Interviewer: The target is a prophage protein from Enterobacteriaceae.

Target sequence: MIKTYDVHMDPLERTSQIITLTEVINDILVSNSPSRDEKLKALLAILDLAVRDVHFLLEGGEMSGKRGATNE

Starting nanobody, numbered sequentially: QVQLQESGGGLVQAGGSLRLSCAGSGRSLSTYALAWFRQAPGKEREFVSSINSSGTATVYRDSVKGRFTIARDNAANAVYLQMNSLKPEDTAVYYCAAFDFGNVQFYWGQGTQVTVSS

Co-folded model of the target and the binder:
């Protein structure tokens, strides 16, 4: 089983960081950097994860393999 | 500042497996998104895999999906990359990275060499 951990972050702060991240991604997209594609892949992967962190918090999610397999 | 040190690289035959480890020091890794990158000679460093701080979500480069597994152990202050079904094209220096959302940048380890012989 994959280990999971509680998220200790302010959702407002993380969403502000996500806004900044999308701006950086857009700047790279319009650039002529030779490593543009790999930078975009990396930052889009980070964006995906950051959004999932906020989504999980908003669900009020319980995290950790300490919980059983039951739905309760 | 967080410092990262990779280990577990080596020489392996195609079809084999390796497990890379990355130890964090100076700061806890628990608040970072963590990632693995790799760089083959004459090529740009490329994204391989990443995992969020809670360990609930992962992203993989298409060419490694189903073969590589990223995992984190916050108690050990570490991140791992299990590499199965290795191919010669996986030969590269593998870098551990921690993403700082405040600075919008990665902090890098020094790398560990993985060589897959045919």
């Amino acid at each position: 089983m994959i280990k999971t951990y509680d998220v200790h972050m302010d959702p407002l702060e993380r969403t502000s960081q996500i806004i900044t991240l999308t701006e950086v991604i857009n700047d790279i997209l319009v650039s002529n950097s030779p490593s543009r594609d790999e930078k975009l892949k990396a930052l889009l992967a980070i964006l995906d994860l950051a959004v999932r962190d906020v989504h999980f918090l908003l669900e009020g999610g319980e995290m950790s393999g300490k919980r059983g397999a039951t739905n309760e | 500042q967080v410092q990262l040190q990779e280990s577990g690289g080596g020489l392996v035959q195609a079809g084999g497996s390796l497990r890379l480890s990355c130890a964090g020091s100076g700061r806890s890794l628990s608040t970072y998104a963590l990632a693995w990158f790799r760089q083959a000679p004459g090529k740009e460093r490329e994204f391989v895999s990443s995992i969020n701080s809670s360990g609930t979500a992962t992203v993989y480069r298409d060419s490694v999906k189903g073969r590589f597994t990223i995992a984190r152990d916050n108690a050990a202050n570490a991140v791992y990359l299990q590499m199965n079904s290795l191919k010669p094209e996986d030969t590269a220096v593998y870098y551990c990275a921690a993403f700082d959302f405040g600075n919008v940048q990665f902090y890098w380890g020094q790398g560990t060499q993985v060589t897959v012989s045919s």

Designer: Every structure and binding effect here is a computer prediction, not a measurement.

Interviewer: The first variant makes two replacements in the binder, Y32L and T56G. Tyr32 in CDR1 has no consistent target contact, while Thr56 in CDR2 rests against the target's Thr4. What happens?

Designer: It is far less likely to bind than the start, by the model. It cannot be placed reliably on the target, so I cannot tell which replacement is responsible.

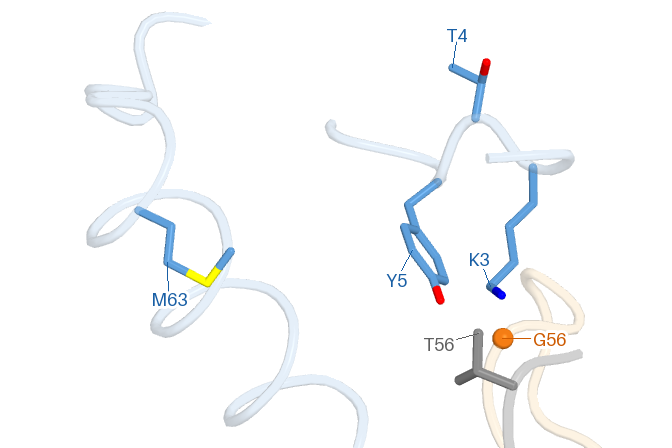
T56G near target Lys3, Thr4 and Tyr5, with the old side chain gray, the new orange and target residues blue. The close-ups each come from a single predicted structure, whose polar contacts are dashed; some don't hold up in repeat predictions, and the text doesn't count them.

Interviewer: What about T56D alone, at that same contact with the target's Thr4?

Designer: That is predicted to be strongly deleterious. Asp56 finds no lasting partner, and the binder's Ser54 and Arg72 lose their backbone hydrogen bonds with target Tyr5. A negative charge here may unsettle the grip on the target's N-terminal stretch.

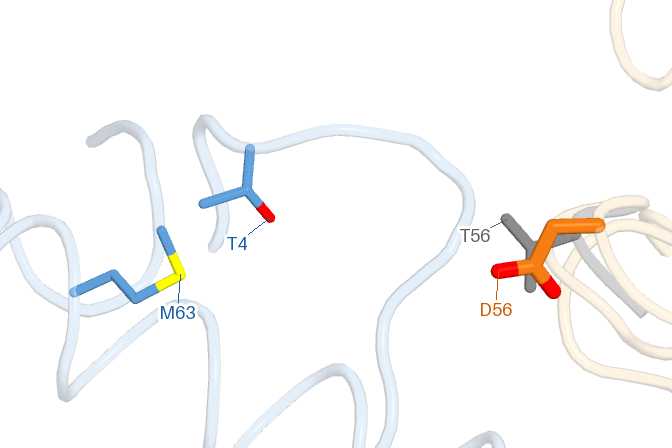
T56D with target Thr4 and Met63.

Interviewer: Next come N52W, A57Y and V59A, all in CDR2. Asn52 touches target Leu49 and hydrogen-bonds to Asp53, Ala57 grazes target Leu49 and Arg52, and Val59 lies against target Ala45 and Leu49.

Designer: I expect a much weaker binder, and no dependable complex emerges. Two large rings might crowd the target's helix while a hydrogen bond disappears, but the effects cannot be separated.

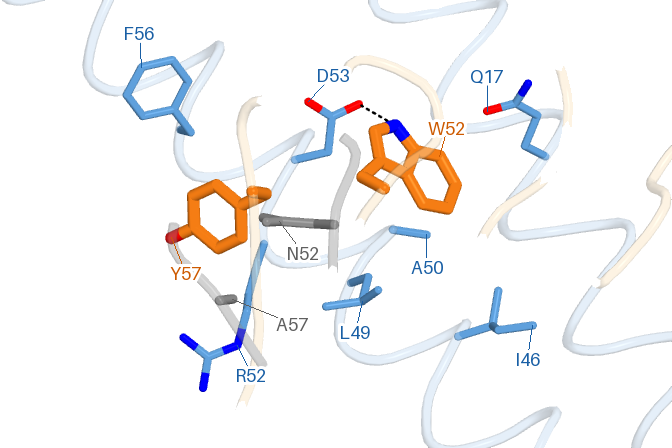
N52W and A57Y with target Leu49, Arg52 and Asp53.

Interviewer: Suppose N52S comes with F99S and F106Y in CDR3. Besides Asn52's bond, that involves Phe99, against target Leu43 and Ile46, and Phe106, against target Ala42 and Ile46.

Designer: This comes out far behind in the prediction, with its placement uncertain. Both CDR3 replacements add hydroxyls facing a hydrophobic patch, which is plausibly costly, though the shorter residue 52 could matter too.

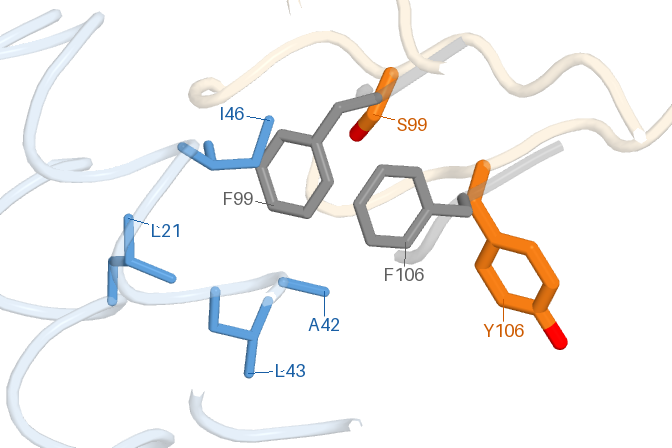
F106Y and F99S laid onto the earlier design's pose, with target Ala42, Leu43 and Ile46.

Interviewer: And T58M with F101D? Thr58 in CDR2 only brushes target Leu49, while Phe101 in CDR3 contacts target Arg14, Gln17, Ile46 and Ala50.

Designer: The pair is predicted to be highly deleterious, and the model settles on no binding mode. I suspect the exchange of a well-surrounded ring for a small charged group, but Met58 is not tested separately.

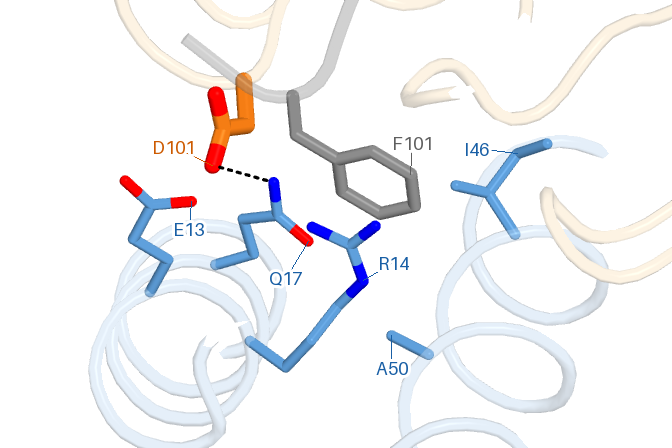
F101D with target Arg14, Gln17, Ile46 and Ala50.

Interviewer: Take I51L, N52D and G102V. Ile51 in CDR2 skims target Leu49, Asn52 bonds to target Asp53, and Gly102 in CDR3 just reaches target Gln17.

Designer: By the model, binding becomes much less likely, with no trustworthy arrangement. Asp52 would face the target's Asp53, so charge repulsion is one possible cause.

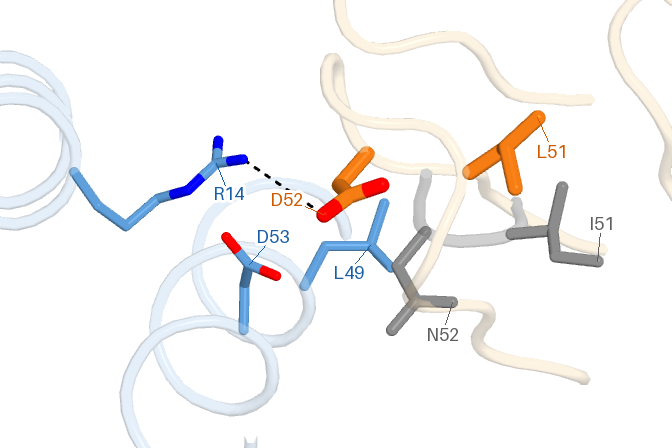
N52D and I51L with target Leu49 and Asp53.

Interviewer: How about T56L and F106I, changing the residues that meet target Thr4 and target Ala42 and Ile46, respectively?

Designer: Expect a far weaker binder. There is no reliable complex to explain why, but choosing hydrophobic side chains is apparently not enough.

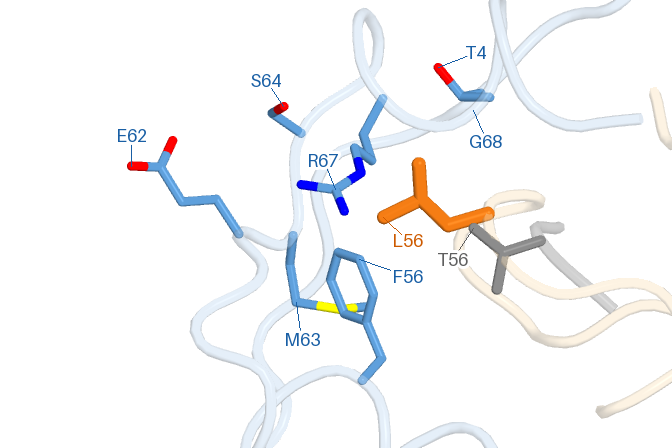
T56L with target Thr4, Phe56 and Met63.

Interviewer: Now S54G with V59A. Ser54 in CDR2 shares a backbone hydrogen bond with target Tyr5, and Val59 covers target Ala45 and Leu49.

Designer: It comes out behind in the prediction. Gly54 only grazes target Thr4 and Val7, Ala59 keeps just a faint touch on Ala45, and the binder's Asp73 stops packing against target Lys3. Less hydrophobic coverage of the helix may be the cost.

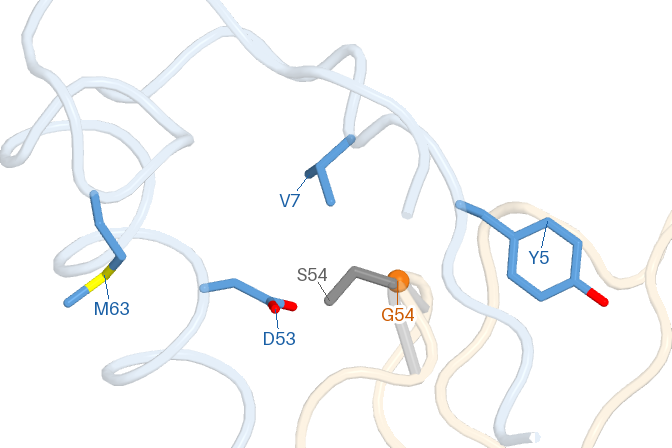
S54G with target Tyr5, Val7 and Asp53.

Interviewer: Then N52S, F99Y and F101L. The old residues contact the target at Leu49 and Asp53, at Leu43 and Ile46, and at Arg14, Gln17, Ile46 and Ala50, respectively.

Designer: A large loss of binding is predicted, and the placement is unreliable. Even these fairly conservative replacements are poorly tolerated together, perhaps because the site needs a close fit.

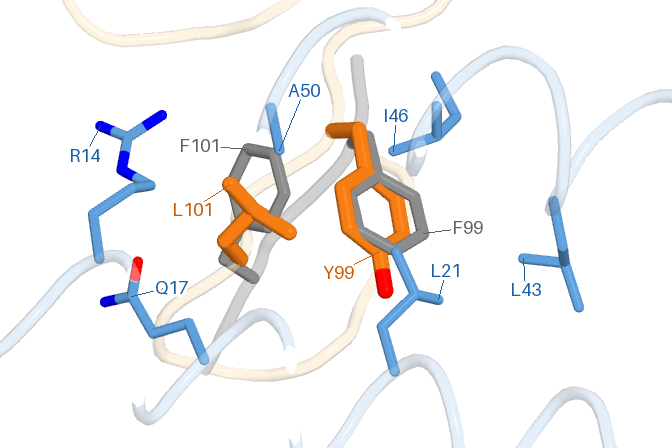
F101L and F99Y with target Arg14, Gln17, Leu43 and Ile46.

Interviewer: What does S54G do alone, at the backbone link to target Tyr5?

Designer: It is predicted to be beneficial and becomes the best design so far. Gly54 keeps that link, although the binder's Phe47 loses a hydrogen bond to target Glu38 and its Asp73 loses packing against Lys3. The contacts don't explain the gain. The comparison does implicate V59A in the earlier pair's setback.

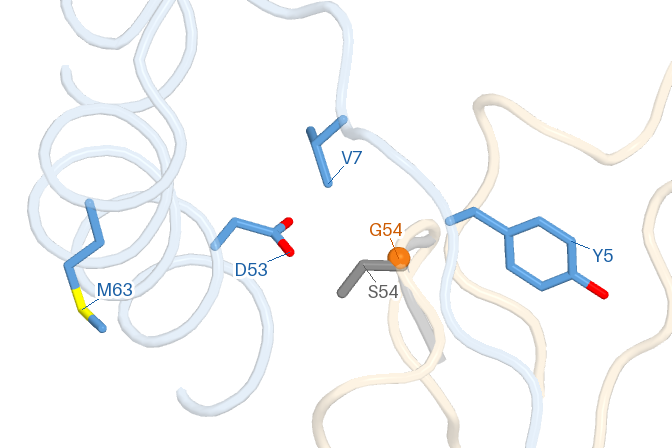
S54G with target Tyr5, Val7 and Asp53.

Interviewer: With Gly54 carried forward, consider S50T and S53T in CDR2. Ser50 lightly touches target Ala45 and Leu49, and Ser53 does the same with target Tyr5, Met9 and Asp53.

Designer: They are predicted to be neutral and are not kept. Thr50 nestles against target Ala45 and Ile46, while Thr53 stays loosely engaged. The binder's Ala33 and Phe47 gain contacts, but its Ala57 and Val59 lose those with target Arg52 and Asp48, so the changes may cancel.

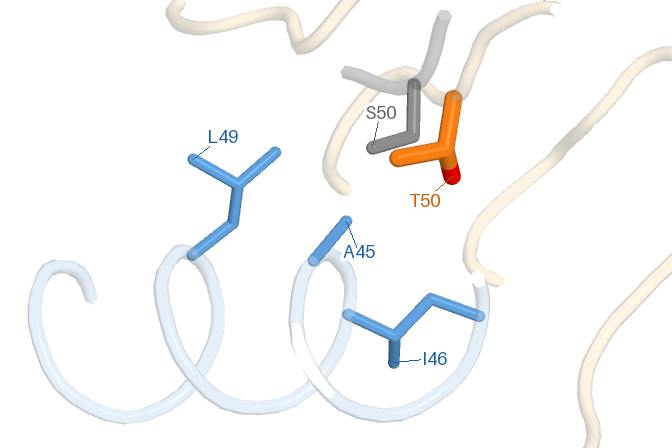
S50T with target Ala45, Ile46 and Leu49.

Interviewer: What of S53I with T56H? Ser53 has those light contacts, and Thr56 now lies against target Thr4 and Phe56.

Designer: That is expected to be a weaker binder than the best design so far. Ile53 meets target Val7 and Asp53, while His56 keeps Phe56 but leaves Thr4. These contacts offer no clear explanation.

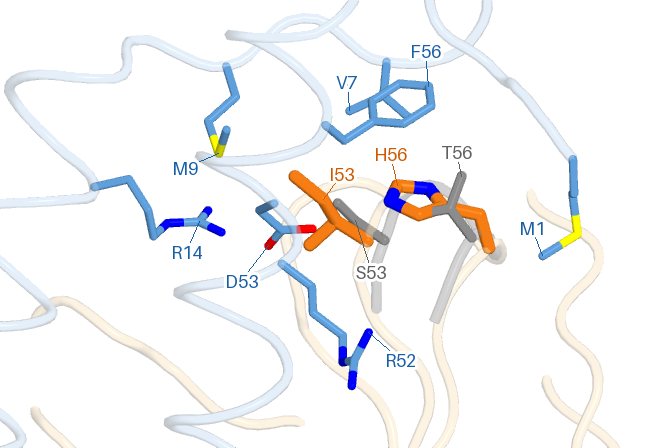
S53I and T56H with target Val7, Asp53 and Phe56.

Interviewer: Say T56H comes instead with N52T and F106L, also altering Asn52's bond to target Asp53 and Phe106's contact with target Ala42 and Ile46.

Designer: The prediction puts it behind. His56 touches target Phe56 and Met63, Thr52 keeps contact but loses the hydrogen bond, and Leu106 scarcely reaches Ala42. The framework contacts also rearrange, with the binder's Glu44 forming a salt bridge to target Lys41. The lost bond and ring are plausible causes.

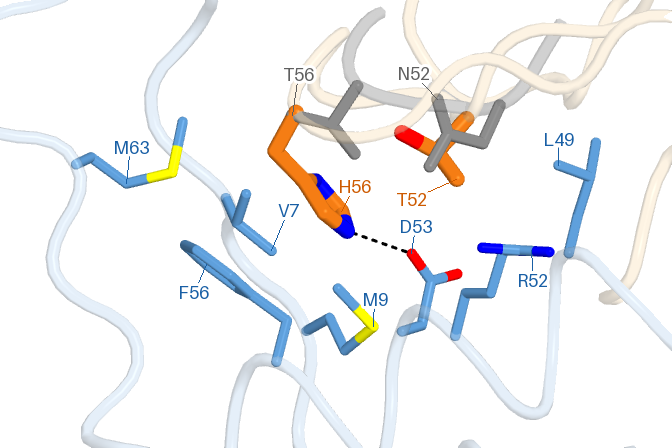
T56H and N52T with target Leu49, Asp53, Phe56 and Met63.

Interviewer: And S53I by itself, where serine brushes target Tyr5, Met9 and Asp53?

Designer: It is less likely to bind, by the model. Ile53 only skims target Tyr5, Arg14 and Asp53. The binder's Val104 gains contact with target Thr20 and Leu21, but its Ala57 and Val59 lose Arg52 and Asp48. In this setting, the extra bulk seems to find no snug fit.

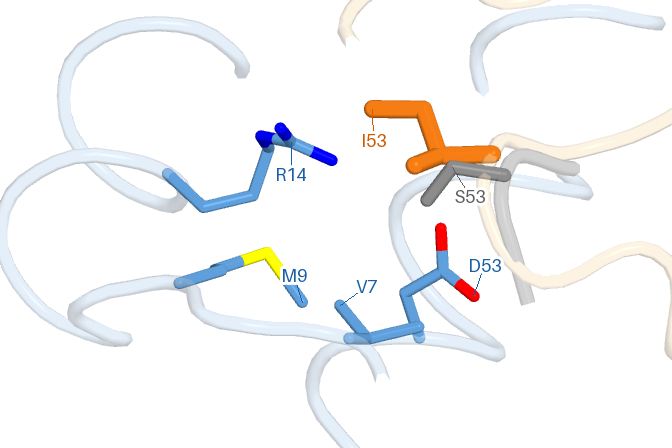
S53I with target Val7, Met9, Arg14 and Asp53.

Interviewer: What about I51Y, where isoleucine hardly meets target Leu49?

Designer: It falls far behind in the prediction, without a credible complex. This position usually points into a nanobody's core, so tyrosine may distort the support for CDR2.

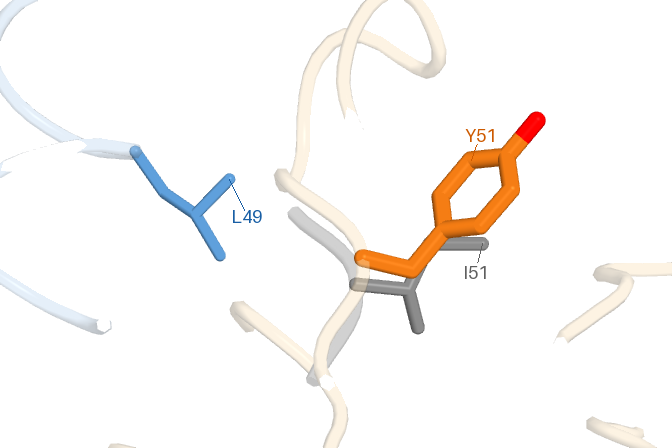
I51Y with target Leu49.

Interviewer: Now A33V, T56H and G102V. Ala33 in CDR1 grazes target Ile46 and Leu49, Thr56 touches target Thr4 and Phe56, and Gly102 has no persistent partner.

Designer: This is expected to be a stronger binder and is now the best design so far. Val33 sits against target Ile46 and Leu49, His56 touches Phe56 and hydrogen-bonds to the backbone of Arg52, and Val102 brushes Gln17. The binder's Ser53 also gains hydrogen bonds to target Asp53. Fuller coverage of the helix may help, though no single replacement can take the credit.

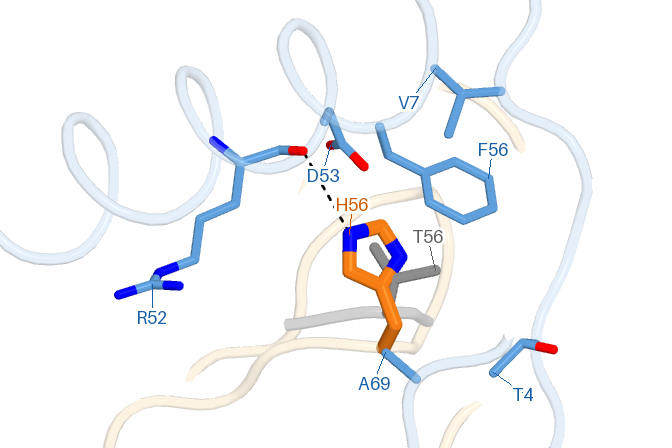
T56H with target Arg52, Asp53 and Phe56.

Interviewer: Keeping those three, what if G54S restores the serine? Gly54's backbone now bonds to target Tyr5 and Asp53.

Designer: The predicted effect is neutral, so glycine stays. Ser54 keeps both bonds and adds another to target Asp53, plus contact with Phe56. Glycine's earlier advantage apparently depends on its neighbours.

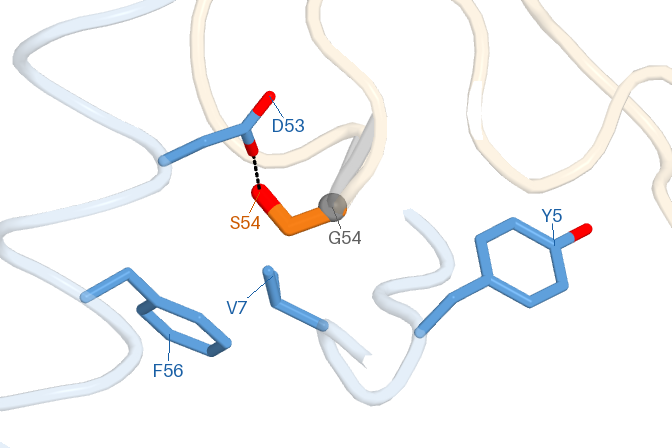
G54S with target Tyr5, Asp53 and Phe56.

Interviewer: Consider S53I with V104I. Ser53 bonds to target Asp53 through both backbone and side chain, and Val104 in CDR3 rests on target Leu21 and Val24.

Designer: It comes out ahead in the prediction and becomes the best design so far. Ile53 retains the backbone bond and fits against target Val7 and Asp53, while Ile104 keeps valine's partners. Since S53I was unfavorable earlier, either the changed surroundings suit it or Ile104 supplies the gain.

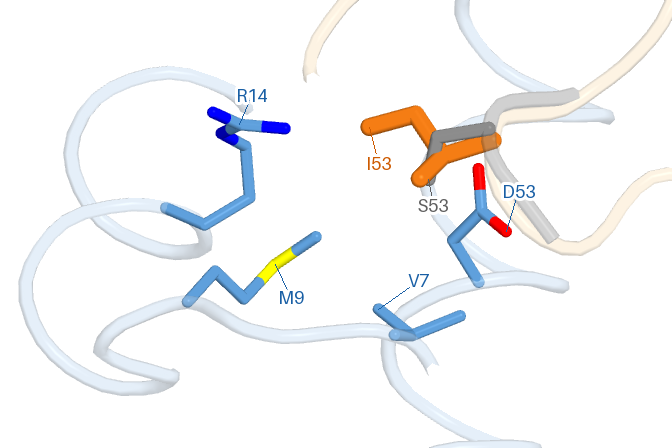
S53I with target Val7, Met9, Arg14 and Asp53.

Interviewer: On that design, what do G54F and V102Q do? Gly54 has its backbone bonds to target Tyr5 and Asp53, and Val102 is just within reach of target Gln17.

Designer: Binding is about equally likely, by the model, so neither is kept. Phe54 contacts target Met9, Asp53, Phe56 and Leu57 but loses the Tyr5 bond, possibly an even trade. Gln102 remains peripheral.

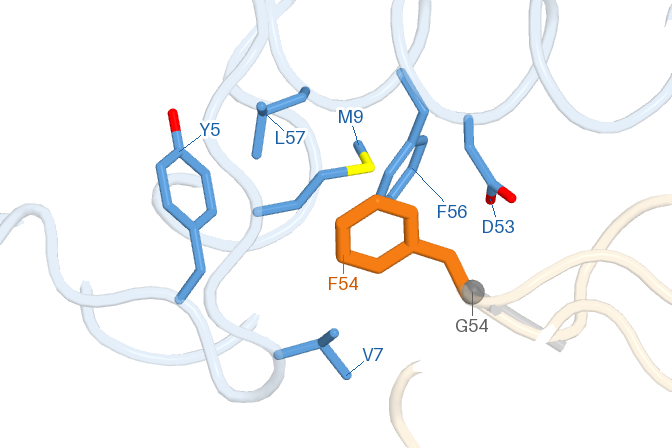
G54F with target Tyr5, Met9, Asp53, Phe56 and Leu57.

Interviewer: Which design is best overall?

Designer: The one carrying A33V, S53I, S54G, T56H, G102V and V104I. It is expected to be a far stronger binder than the start, and its interface is modelled confidently.

Its sequence is: QVQLQESGGGLVQAGGSLRLSCAGSGRSLSTYVLAWFRQAPGKEREFVSSINIGGHATVYRDSVKGRFTIARDNAANAVYLQMNSLKPEDTAVYYCAAFDFVNIQFYWGQGTQVTVSS

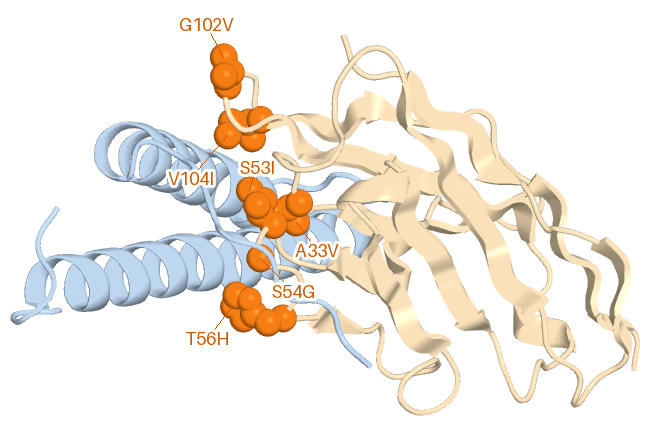
The whole final complex, with the target pale blue, the binder pale orange and the side chains that differ from the start as orange spheres.

Interviewer: So what does this target want from a binder?

Designer: The predictions favor hydrophobic coverage of the target's helix from Ala42 to Ala50. The binder supplies it with phenylalanines at 37, 47, 99, 101 and 106 and valines at 33 and 59, while its Ile104 covers target Leu21 and Val24.

They also favor neutral hydrogen-bonding partners for target Asp53, namely the binder's Asn52 and its backbone at 53 and 54. Target Tyr5 is held by backbone bonds involving binder residues 54, 72 and 74, and the binder's Arg61 and Asp73 form salt bridges with target Glu38 and Lys3. Ile53 and His56 suit target Val7 and Phe56, but come out ahead only in certain combinations. Binder positions 54 and 102 appear tolerant.

The predictions argue against aspartate at binder position 56, tyrosine at 51 and shrinking Val59. Every variant replacing Asn52 or a CDR3 phenylalanine also falls behind, though always alongside other replacements, so those are best preserved while modest hydrophobic additions are tried around them.